# Designing a minibinder against the NLP effector Pc118551

Pc118551 is an NLP effector protein from the plant pathogen Phytophthora capsici, and the sequence used here may cover only one domain of it. The site is formed mostly by surface loops, which carry arginines and lysines among aromatic, aliphatic and small polar residues.

Target sequence: EVTYIDHDTVKPFPQPKPKTDSEKAAVKYKPQLLVSYGCHPYPAVQADGSVSAGLKGTGPAAGECGGSALGSQVYSRSDWYKDKWAIMYSWYLPKGRPAKYQRRHLWETAVVWIDDPSLANSTILGVSLNYGWRHKTMAPIESEFLDDSRVKLESYRGFSYPRPKLRFTTHVGETQDLITWEQLTVEAREALSNAEFDSGLIKTTRREMPLKDGVFEKRLKDAWPF

Starting binder sequence: GIEDLLDRFSDEEFLLIIDLFDNAEDIREIIRILRSEFGLNDDEIFILFRFFDDDDEDELEEILRQ

Predicted complex (target, then binder):
């Protein structure tokens, strides 16, 4: 059974020194995130497997979620898909739709596609932003949306509907401490796999943690931009 | 328009529609449910998609034609 704790008490994983080519690429290519609307990214799980309870989607858009005093987190998982190396990055927001319609938990995801993590001169081939039923993609990525090796992303709202979502931006954002799926403790990985992050009313459309087995593979297939 | 369409839904129906757009991972499932459970025609479905995702109407229209 998953243990839930207050969203602002979840201890992040400090970013480990990367050892493998996969881990080095994940650190090298992690995106910048500029938050112009809604919550800042929070840790979803701590080393002992305790999971964020999230927040009711009430009050101001960033109310009680303008950043954790304990630090921020980005999660990743990588694999080959066809002939490209995919690095999926996911950010956890304690609430996803503030105000009128209460929604707990939101995961935002981006996939950075590179040629080969073992190459000293590896390059970004494209980026896919996946949020629910649609993708926004850029392949090849245009230089104005890069800061060195890092794609610049913004968590923003559309005009009509106040849900946070990702877009490409030319503006510099922040990075978070990265922990890969494989670097998580066994307890944390199991907790993320078993936790209920949906607040949905329709069970057949439940939103799952993006990096868990089965979900990760399906999302990579759907994210393919080439 | 959107105001007239939204007035036809109860609060409970609108919460289900919001939930559908937030959580579904397959556009075909969204369209199927809107047609079968809510009886919406293609024009009404397009209006809802535009409301929930109003960044690029040309891209949205292309997606819905699939």

The binder is a helical protein of 66 residues, and at the outset it cannot be placed reliably on the target. All structures here are models, and every effect on binding is a computed estimate that no experiment has checked. Each mutant is compared with the parent, meaning the best design up to that point. Substitutions always refer to the binder, and any residue numbered above 66 belongs to the target.

## Helix 2 and the loops

What does I18L, an exchange of isomeric side chains in helix 2, do?

Result: Predicted binding is about the same. Leucine moves the branch point away from the backbone, but neither version has a dependable pose from which to read contacts. The starting design remains the parent.

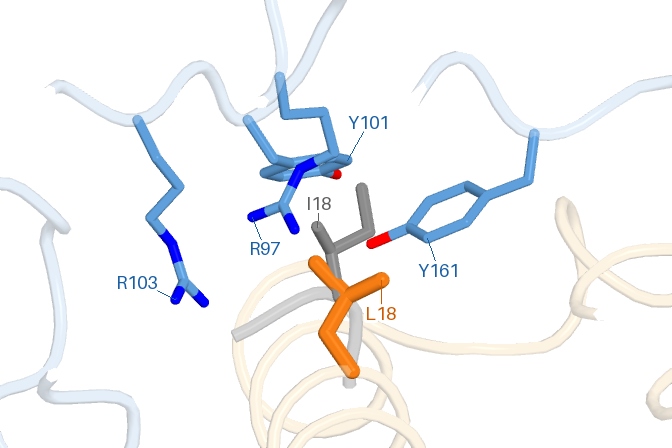
I18L is shown with the old side chain in gray, the new one in orange, and target Arg97, Tyr101, Arg103 and Tyr161 in blue. Each close-up shows one of several predicted models, with close polar atoms joined by dashes; the text counts only contacts that most of the models share.

How does D54Y, in the loop after helix 4, fare?

Result: The mutant does as poorly in silico as the parent. Trading a carboxylate for an aromatic ring leaves the binder's position unresolved, and the substitution is dropped.

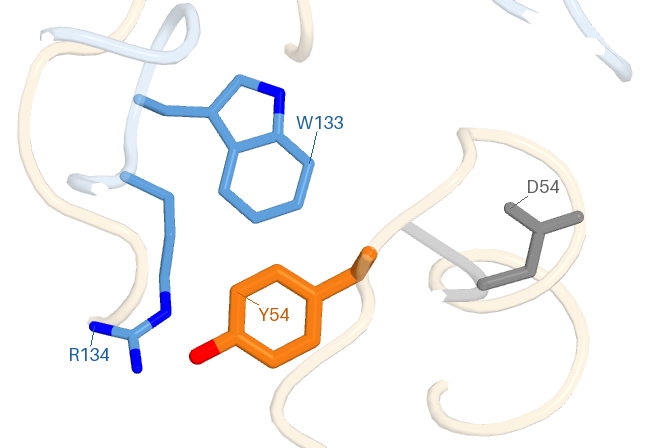
D54Y appears beside target Trp133 and Arg134, with the old binder laid onto the new pose.

What follows from F14M/L15Q/E25D/D54Y, spread over helix 2 and two loops?

Result: Predicted binding stays poor. Helix 2 loses an aromatic ring and gains an amide, one loop acid is shortened and another becomes tyrosine. No clear pose emerges, and none of these is kept.

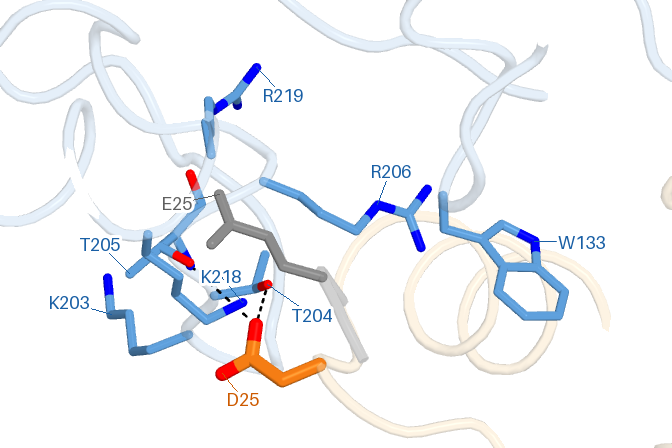
E25D is shown with target Trp133, Thr205, Arp206 and Lys218.

What is the effect of D22E/D26Y/I27Y/D53M, in helices 2 and 3 and two loops?

Result: There is no predicted gain or loss. Lengthening one acid, removing two others and adding aromatic surface still gives no reliable placement, so the parent stands.

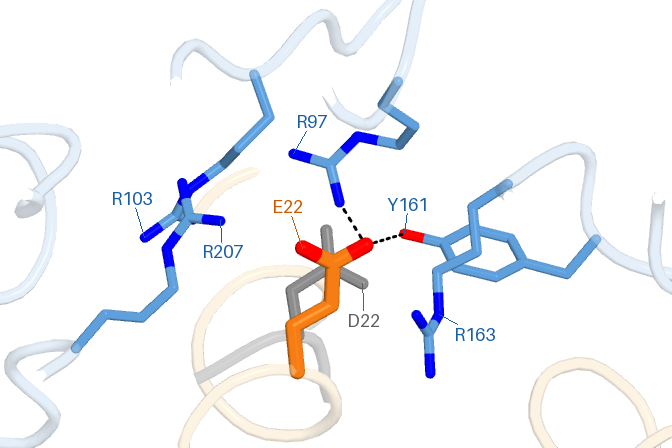
D22E is shown among target Arg97, Arg103, Tyr161, Arg163 and Arg207.

How does helix 2 respond to L15Q/D19T?

Result: Predicted binding is unchanged and still poor. A hydrophobic residue and an acid both become neutral and polar without defining an interface. The pair is set aside.

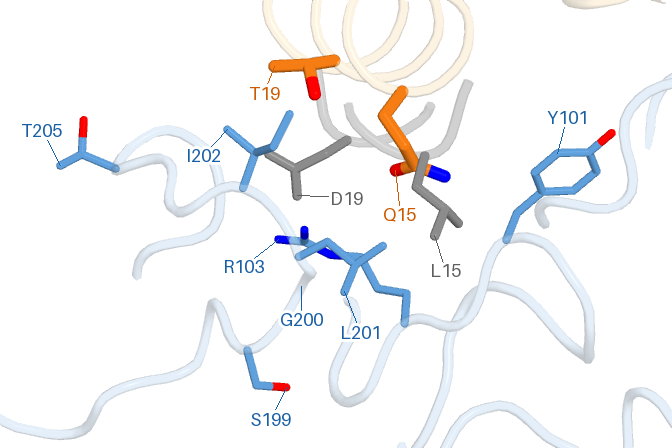
L15Q/D19T appears with target Tyr101, Arg103, Leu201 and Ile202.

What about L15V/I18Y/N23L/D54N, three substitutions in helix 2 and one in a loop?

Result: This mutant is computed to be as poor as its parent. The reshaped helix and the neutral amide at position 54 leave the docking uncertain, and nothing carries forward.

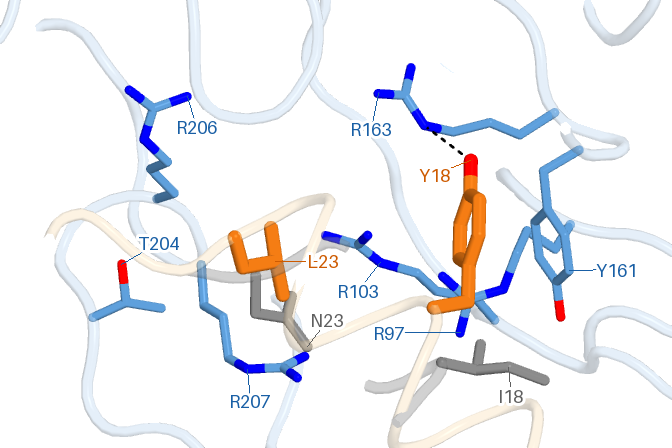
I18Y/N23L is shown with target Arg97, Arg103, Tyr161, Thr204 and Arg207.

## Around the end of helix 2

What happens with D22W/A24W, at the end of helix 2 and in the following loop?

Result: Predicted binding is no different. Two indole rings offer much surface to bury, yet the binder finds no settled position. Neither is retained.

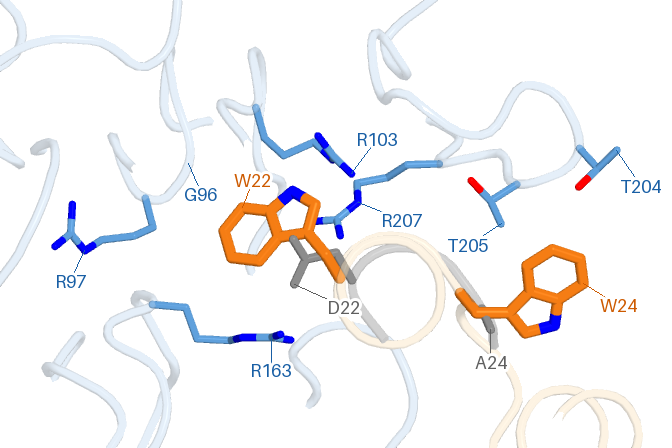
D22W/A24W is shown near target Arg97, Arg103, Arg163, Thr205 and Arg207.

Does F21Q in helix 2 alter the prediction?

Result: Modelled binding remains equally poor. With no trustworthy pose for either the ring or the amide, the comparison says little about this position. Binder Phe21 stays.

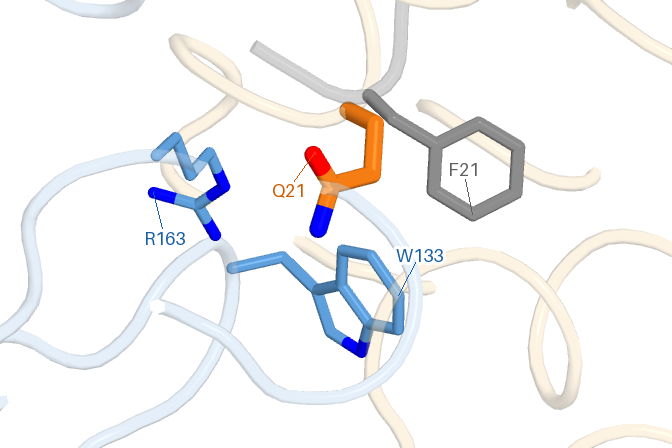
F21Q appears beside target Trp133 and Arg163.

How does A24L/I27M, in the loop and at the start of helix 3, compare?

Result: It performs just as poorly in silico. A larger hydrophobic loop residue and a more flexible helix side chain produce no convincing complex, and the parent is kept.

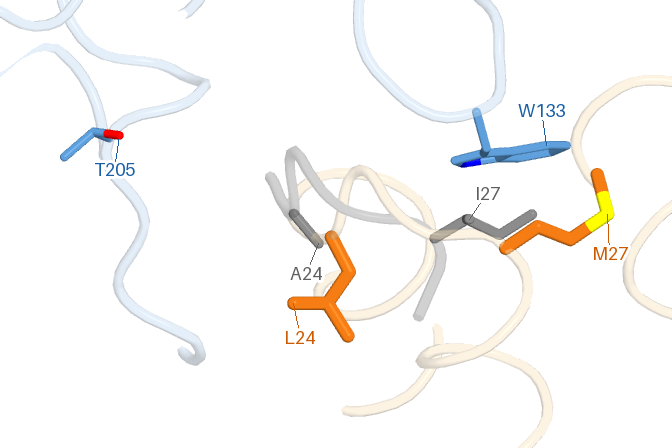
A24L/I27M is shown with target Trp133 and Thr205.

What does N23K, a positive charge at the end of helix 2, do?

Result: Predicted binding is unchanged, and the pose is still uncertain. Lysine plausibly has little to offer an arginine-rich surface, although there are no dependable contacts to confirm this. It is not kept.

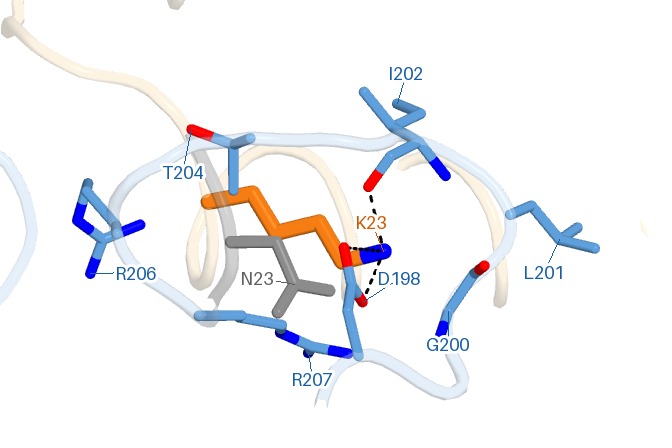
N23K is shown with target Asp198, Ile202, Thr204, Arg206 and Arg207.

And I30M, within helix 3?

Result: The mutant roughly matches the parent in silico. Exchanging a branched hydrophobic side chain for an unbranched one does not settle the pose, so the starting design is still the parent.

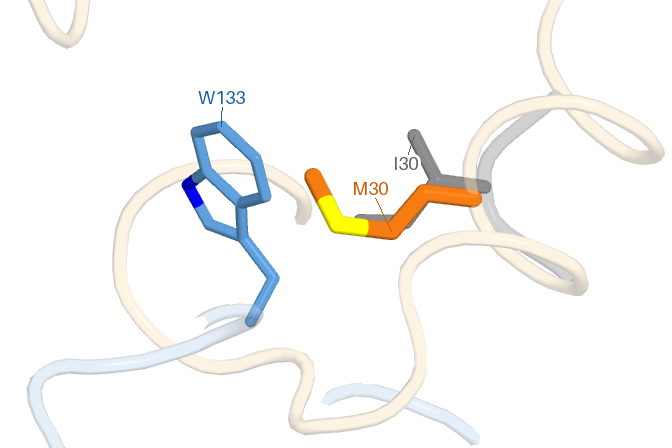
I30M appears next to target Trp133.

What comes of N23D/F52M, in helices 2 and 4?

Result: Predicted binding is greatly improved, and this mutant becomes the parent. The binder now takes a defined pose. Its Asp23 forms salt bridges with target Arg103 and Arg207, makes backbone hydrogen bonds with Thr204 and Arg206, and rests against Thr204 and Arg207. Binder Met52 lies against target Trp133 and Tyr161.

Aspartate has nearly the shape of asparagine but adds a negative charge, which probably suits the clustered arginines. That fits the lack of progress with leucine or lysine here. Flexible methionine may in turn adapt well to the two aromatic rings. Because the substitutions arrive together, neither can take the credit alone.

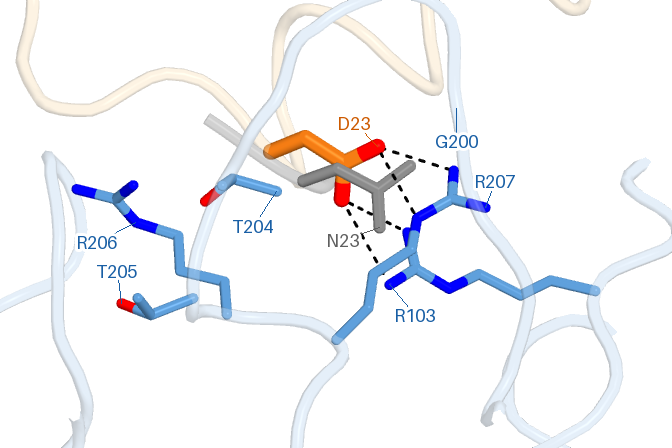
N23D is shown with target Arg103, Thr204, Arg206 and Arg207.

How does L6E/I18L/I27M/R50K, with one substitution in each of helices 1 to 4, perform?

Result: It outperforms the parent in silico, and all four substitutions carry forward. Binder Leu6 has no consistent target contact, whereas Glu6 forms a salt bridge with target Lys100. Leu18 keeps isoleucine's contacts with target Arg97, Tyr101 and Tyr161, and Met27 likewise stays against Trp133. Binder Arg50 only grazes target Ser160, and Lys50 has no lasting partner.

Elsewhere, binder Glu25 gains a hydrogen bond to target Thr205, while Asp19 and Asp23 settle against Arg103 and Ile202, respectively. Salt bridges from binder Asp19 to Arg207 and from Asp22 to Arg134 disappear, as does the contact of Phe14 with Tyr101. The new charge pair is a plausible contributor, but its effect is not isolated.

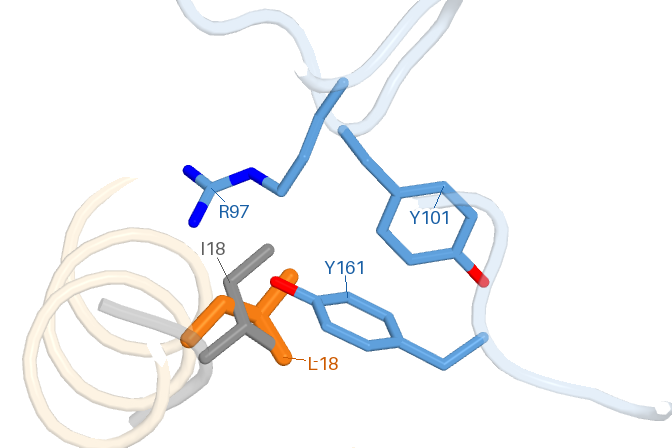
I18L is shown with target Arg97, Tyr101 and Tyr161.

## The Trp133 side of the site

What does F21Q/D54Y do in helix 2 and the loop after helix 4?

Result: Predicted binding is essentially unchanged, and the parent stays. Binder Phe21 lies against target Trp133 and makes a backbone hydrogen bond to it, while Gln21 hardly reaches it. Tyr54 gives up the hydrogen bonds of Asp54 to target Phe159 and Ser160 and leans on Trp133 instead.

One aromatic contact may compensate for the other. Exchanges also occur nearby, where binder Asp19 regains its salt bridge with target Arg207 and Asp22 loses one with Arg103.

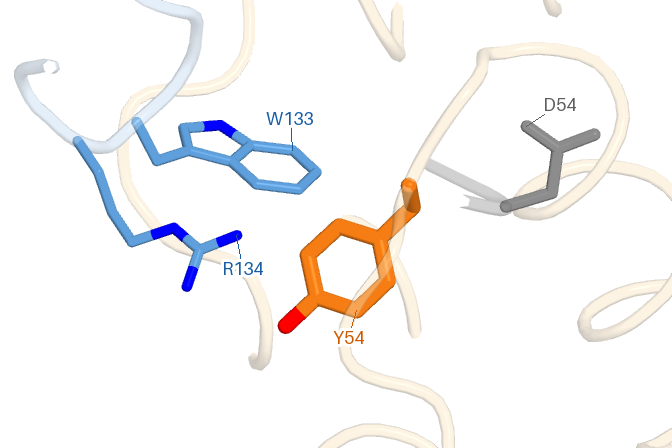
D54Y is shown near target Trp133 and Arg134, with the old binder superimposed on the new pose.

What is the effect of E61R, a charge reversal in helix 5?

Result: There is a slight predicted gain, and the mutant becomes the parent. Neither Glu61 nor Arg61 holds a contact with the target, so direct interactions do not explain it.

The modelled interface does shift. Binder Met52 picks up contact with target Trp133 again. Binder Asp53 trades salt bridges with Arg134 and Lys165 for contact with Gly158 and a hydrogen bond to the Phe159 backbone, and Phe21 loses its backbone hydrogen bond to Trp133. Any benefit is probably indirect.

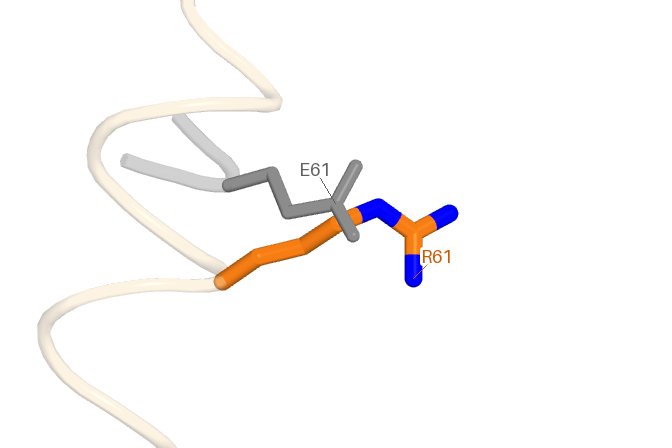
E61R is shown with the old binder laid onto the new pose and no target residue close enough to draw.

How does F21E/D26N/D54Y/L60I fare, across helices 2 and 5 and two loops?

Result: The combination is predicted to impair binding and is discarded. Binder Glu21 keeps the contact with target Trp133 and adds a hydrogen bond to Tyr161 and a salt bridge with Arg163. However, neighboring Asp22 loses its own hydrogen bond to Tyr161 and its salt bridge with Arg97. Tyr54 lies against target Tyr131, Trp133 and Arg134, but lacks the hydrogen bond to Trp133 and salt bridge with Arg134 that Asp54 makes in this parent. Position 26 still only brushes Trp133, and position 60 has no stable target contact.

The adjacent acids may compete for the same region, so a new salt bridge need not be a net benefit. The cause cannot be assigned to one substitution.

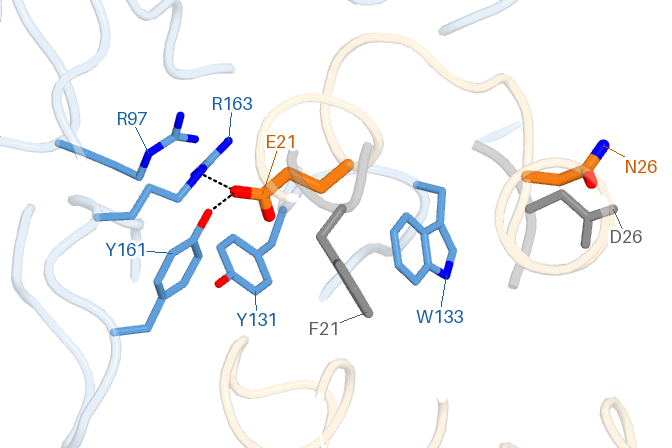
F21E/D26N appears with target Arg97, Tyr131, Trp133, Tyr161 and Arg163.

## Helices 2 and 3 and their neighboring loops

What follows from L18F/F21G/E25Y/D54I, in helix 2 and two loops?

Result: Predicted binding is sharply reduced, so the parent is retained. Binder Phe18 touches target Tyr101 and Tyr161 but loses Arg97, and Gly21 scarcely meets Trp133. Tyr25 gains a hydrogen bond to target Arg219 and removes a like-charge approach to Asp222, but forfeits glutamate's hydrogen bonds to Thr205 and salt bridge with Lys218. Ile54 keeps only nonpolar contact with Trp133, without the salt bridge to Arg134.

Removing two acids that pair with the target is a likely cost, and glycine may also destabilize helix 2. These effects cannot be separated here.

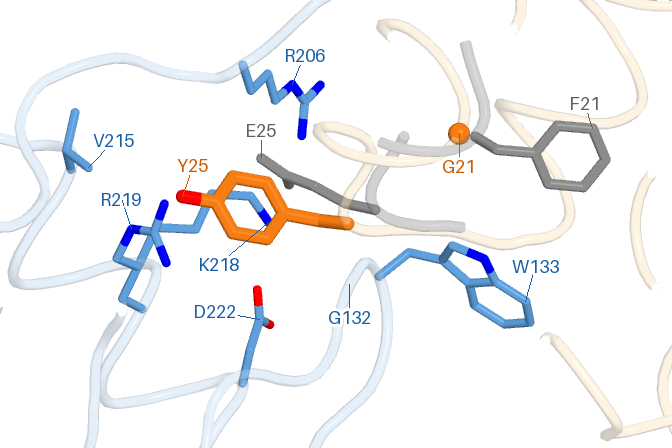
F21G/E25Y is shown with target Trp133, Arg206, Lys218, Arg219 and Asp222.

What does E37R/D54Y do in helix 3 and the loop after helix 4?

Result: The pair is computed to be about neutral and is not adopted. Binder Arg37 reaches target Leu201, where Glu37 has no regular contact. Tyr54 stays against Trp133 but loses aspartate's hydrogen bond and salt bridge. Binder Asp19 gains a salt bridge with target Arg207, while Glu25 loses a hydrogen bond to Thr205. The gains and losses may cancel, and Asp54 appears replaceable in this setting.

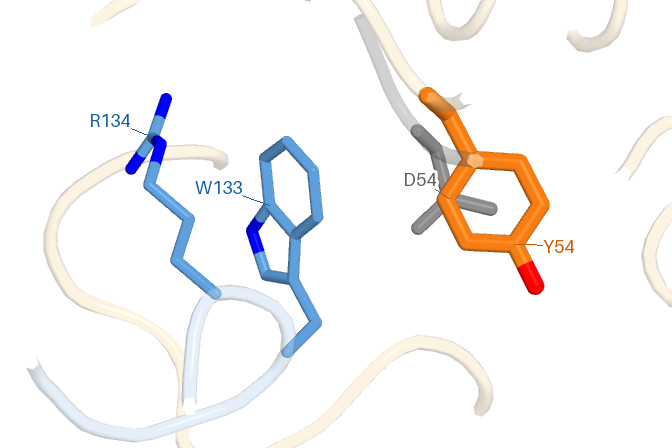
D54Y appears beside target Trp133 and Arg134.

How does F14V/L15W/L18D/D23E, entirely within helix 2, compare?

Result: The predicted loss is large, and the mutant is rejected. It no longer has a reliable pose. In the parent, Phe14 skims target Tyr101, Leu15 rests on that ring, and Leu18 sits against Arg97, Tyr101 and Tyr161. Binder Asp23 pairs with Arg103 and fits against Ile202, Thr204 and Arg207.

Aspartate at position 18 may put charge where nonpolar packing is needed, tryptophan may crowd Tyr101, and glutamate may be too long for position 23. Any of these could contribute.

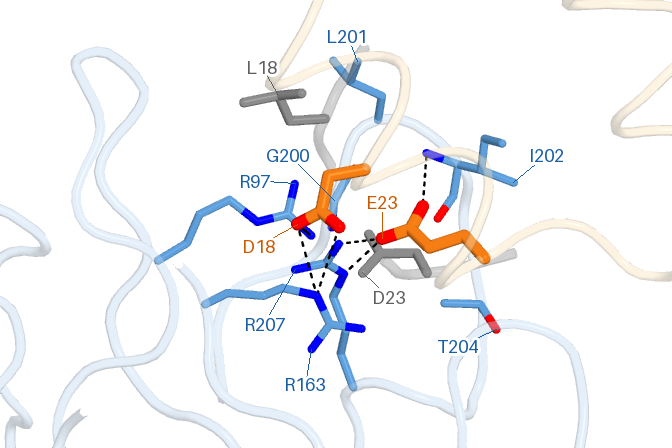
L18D/D23E is shown with target Arg97, Arg163, Ile202, Thr204 and Arg207.

## The whole interface

The best design carries L6E/I18L/N23D/I27M/R50K/F52M/E61R. It far outperforms the starting binder in silico, although confidence in its modelled interface is only moderate.

Final binder sequence: GIEDLEDRFSDEEFLLILDLFDDAEDMREIIRILRSEFGLNDDEIFILFKFMDDDDEDELREILRQ

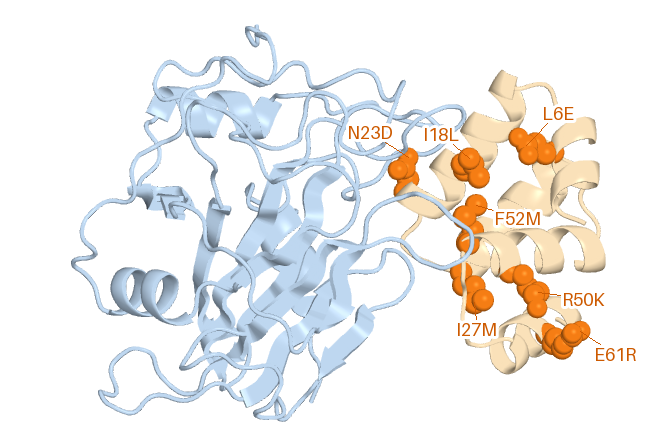
The final complex is shown with the target in pale blue, the binder in pale orange and the side chains that differ from the start as orange spheres.

The predictions favor acidic side chains facing the target's basic loops. On helix 2, binder Asp19, Asp22 and Asp23 all pair with target Arg103, with Asp19 also reaching Arg97, and Asp22 both Arg97 and Arg163. Around them, binder Glu6 pairs with target Lys100, Glu25 with Lys218, and Asp54 and Glu59 with Arg134. Binder Asp53 hydrogen bonds to the target backbone from Phe159 to Tyr161.

They also favor hydrophobic side chains against the target's aromatic rings. Binder Leu15, Leu18 and Phe51 cover Tyr101, while Phe21, Met27, Ile30, Phe49 and Met52 surround Trp133. Leu18, Phe51 and Met52 also meet Tyr161. The largest predicted gain comes from combining a short acid at position 23 with methionine at 52, whereas positions 21 and 54 tolerate some variation.

The predictions disfavor combinations that put charge at position 18 while lengthening Asp23, add an acid at position 21, or introduce glycine into helix 2 while removing the paired loop acids. Each warning comes from a mutant with several substitutions. Overall, the models favor keeping the acidic cluster and the hydrophobic contacts beside it intact together.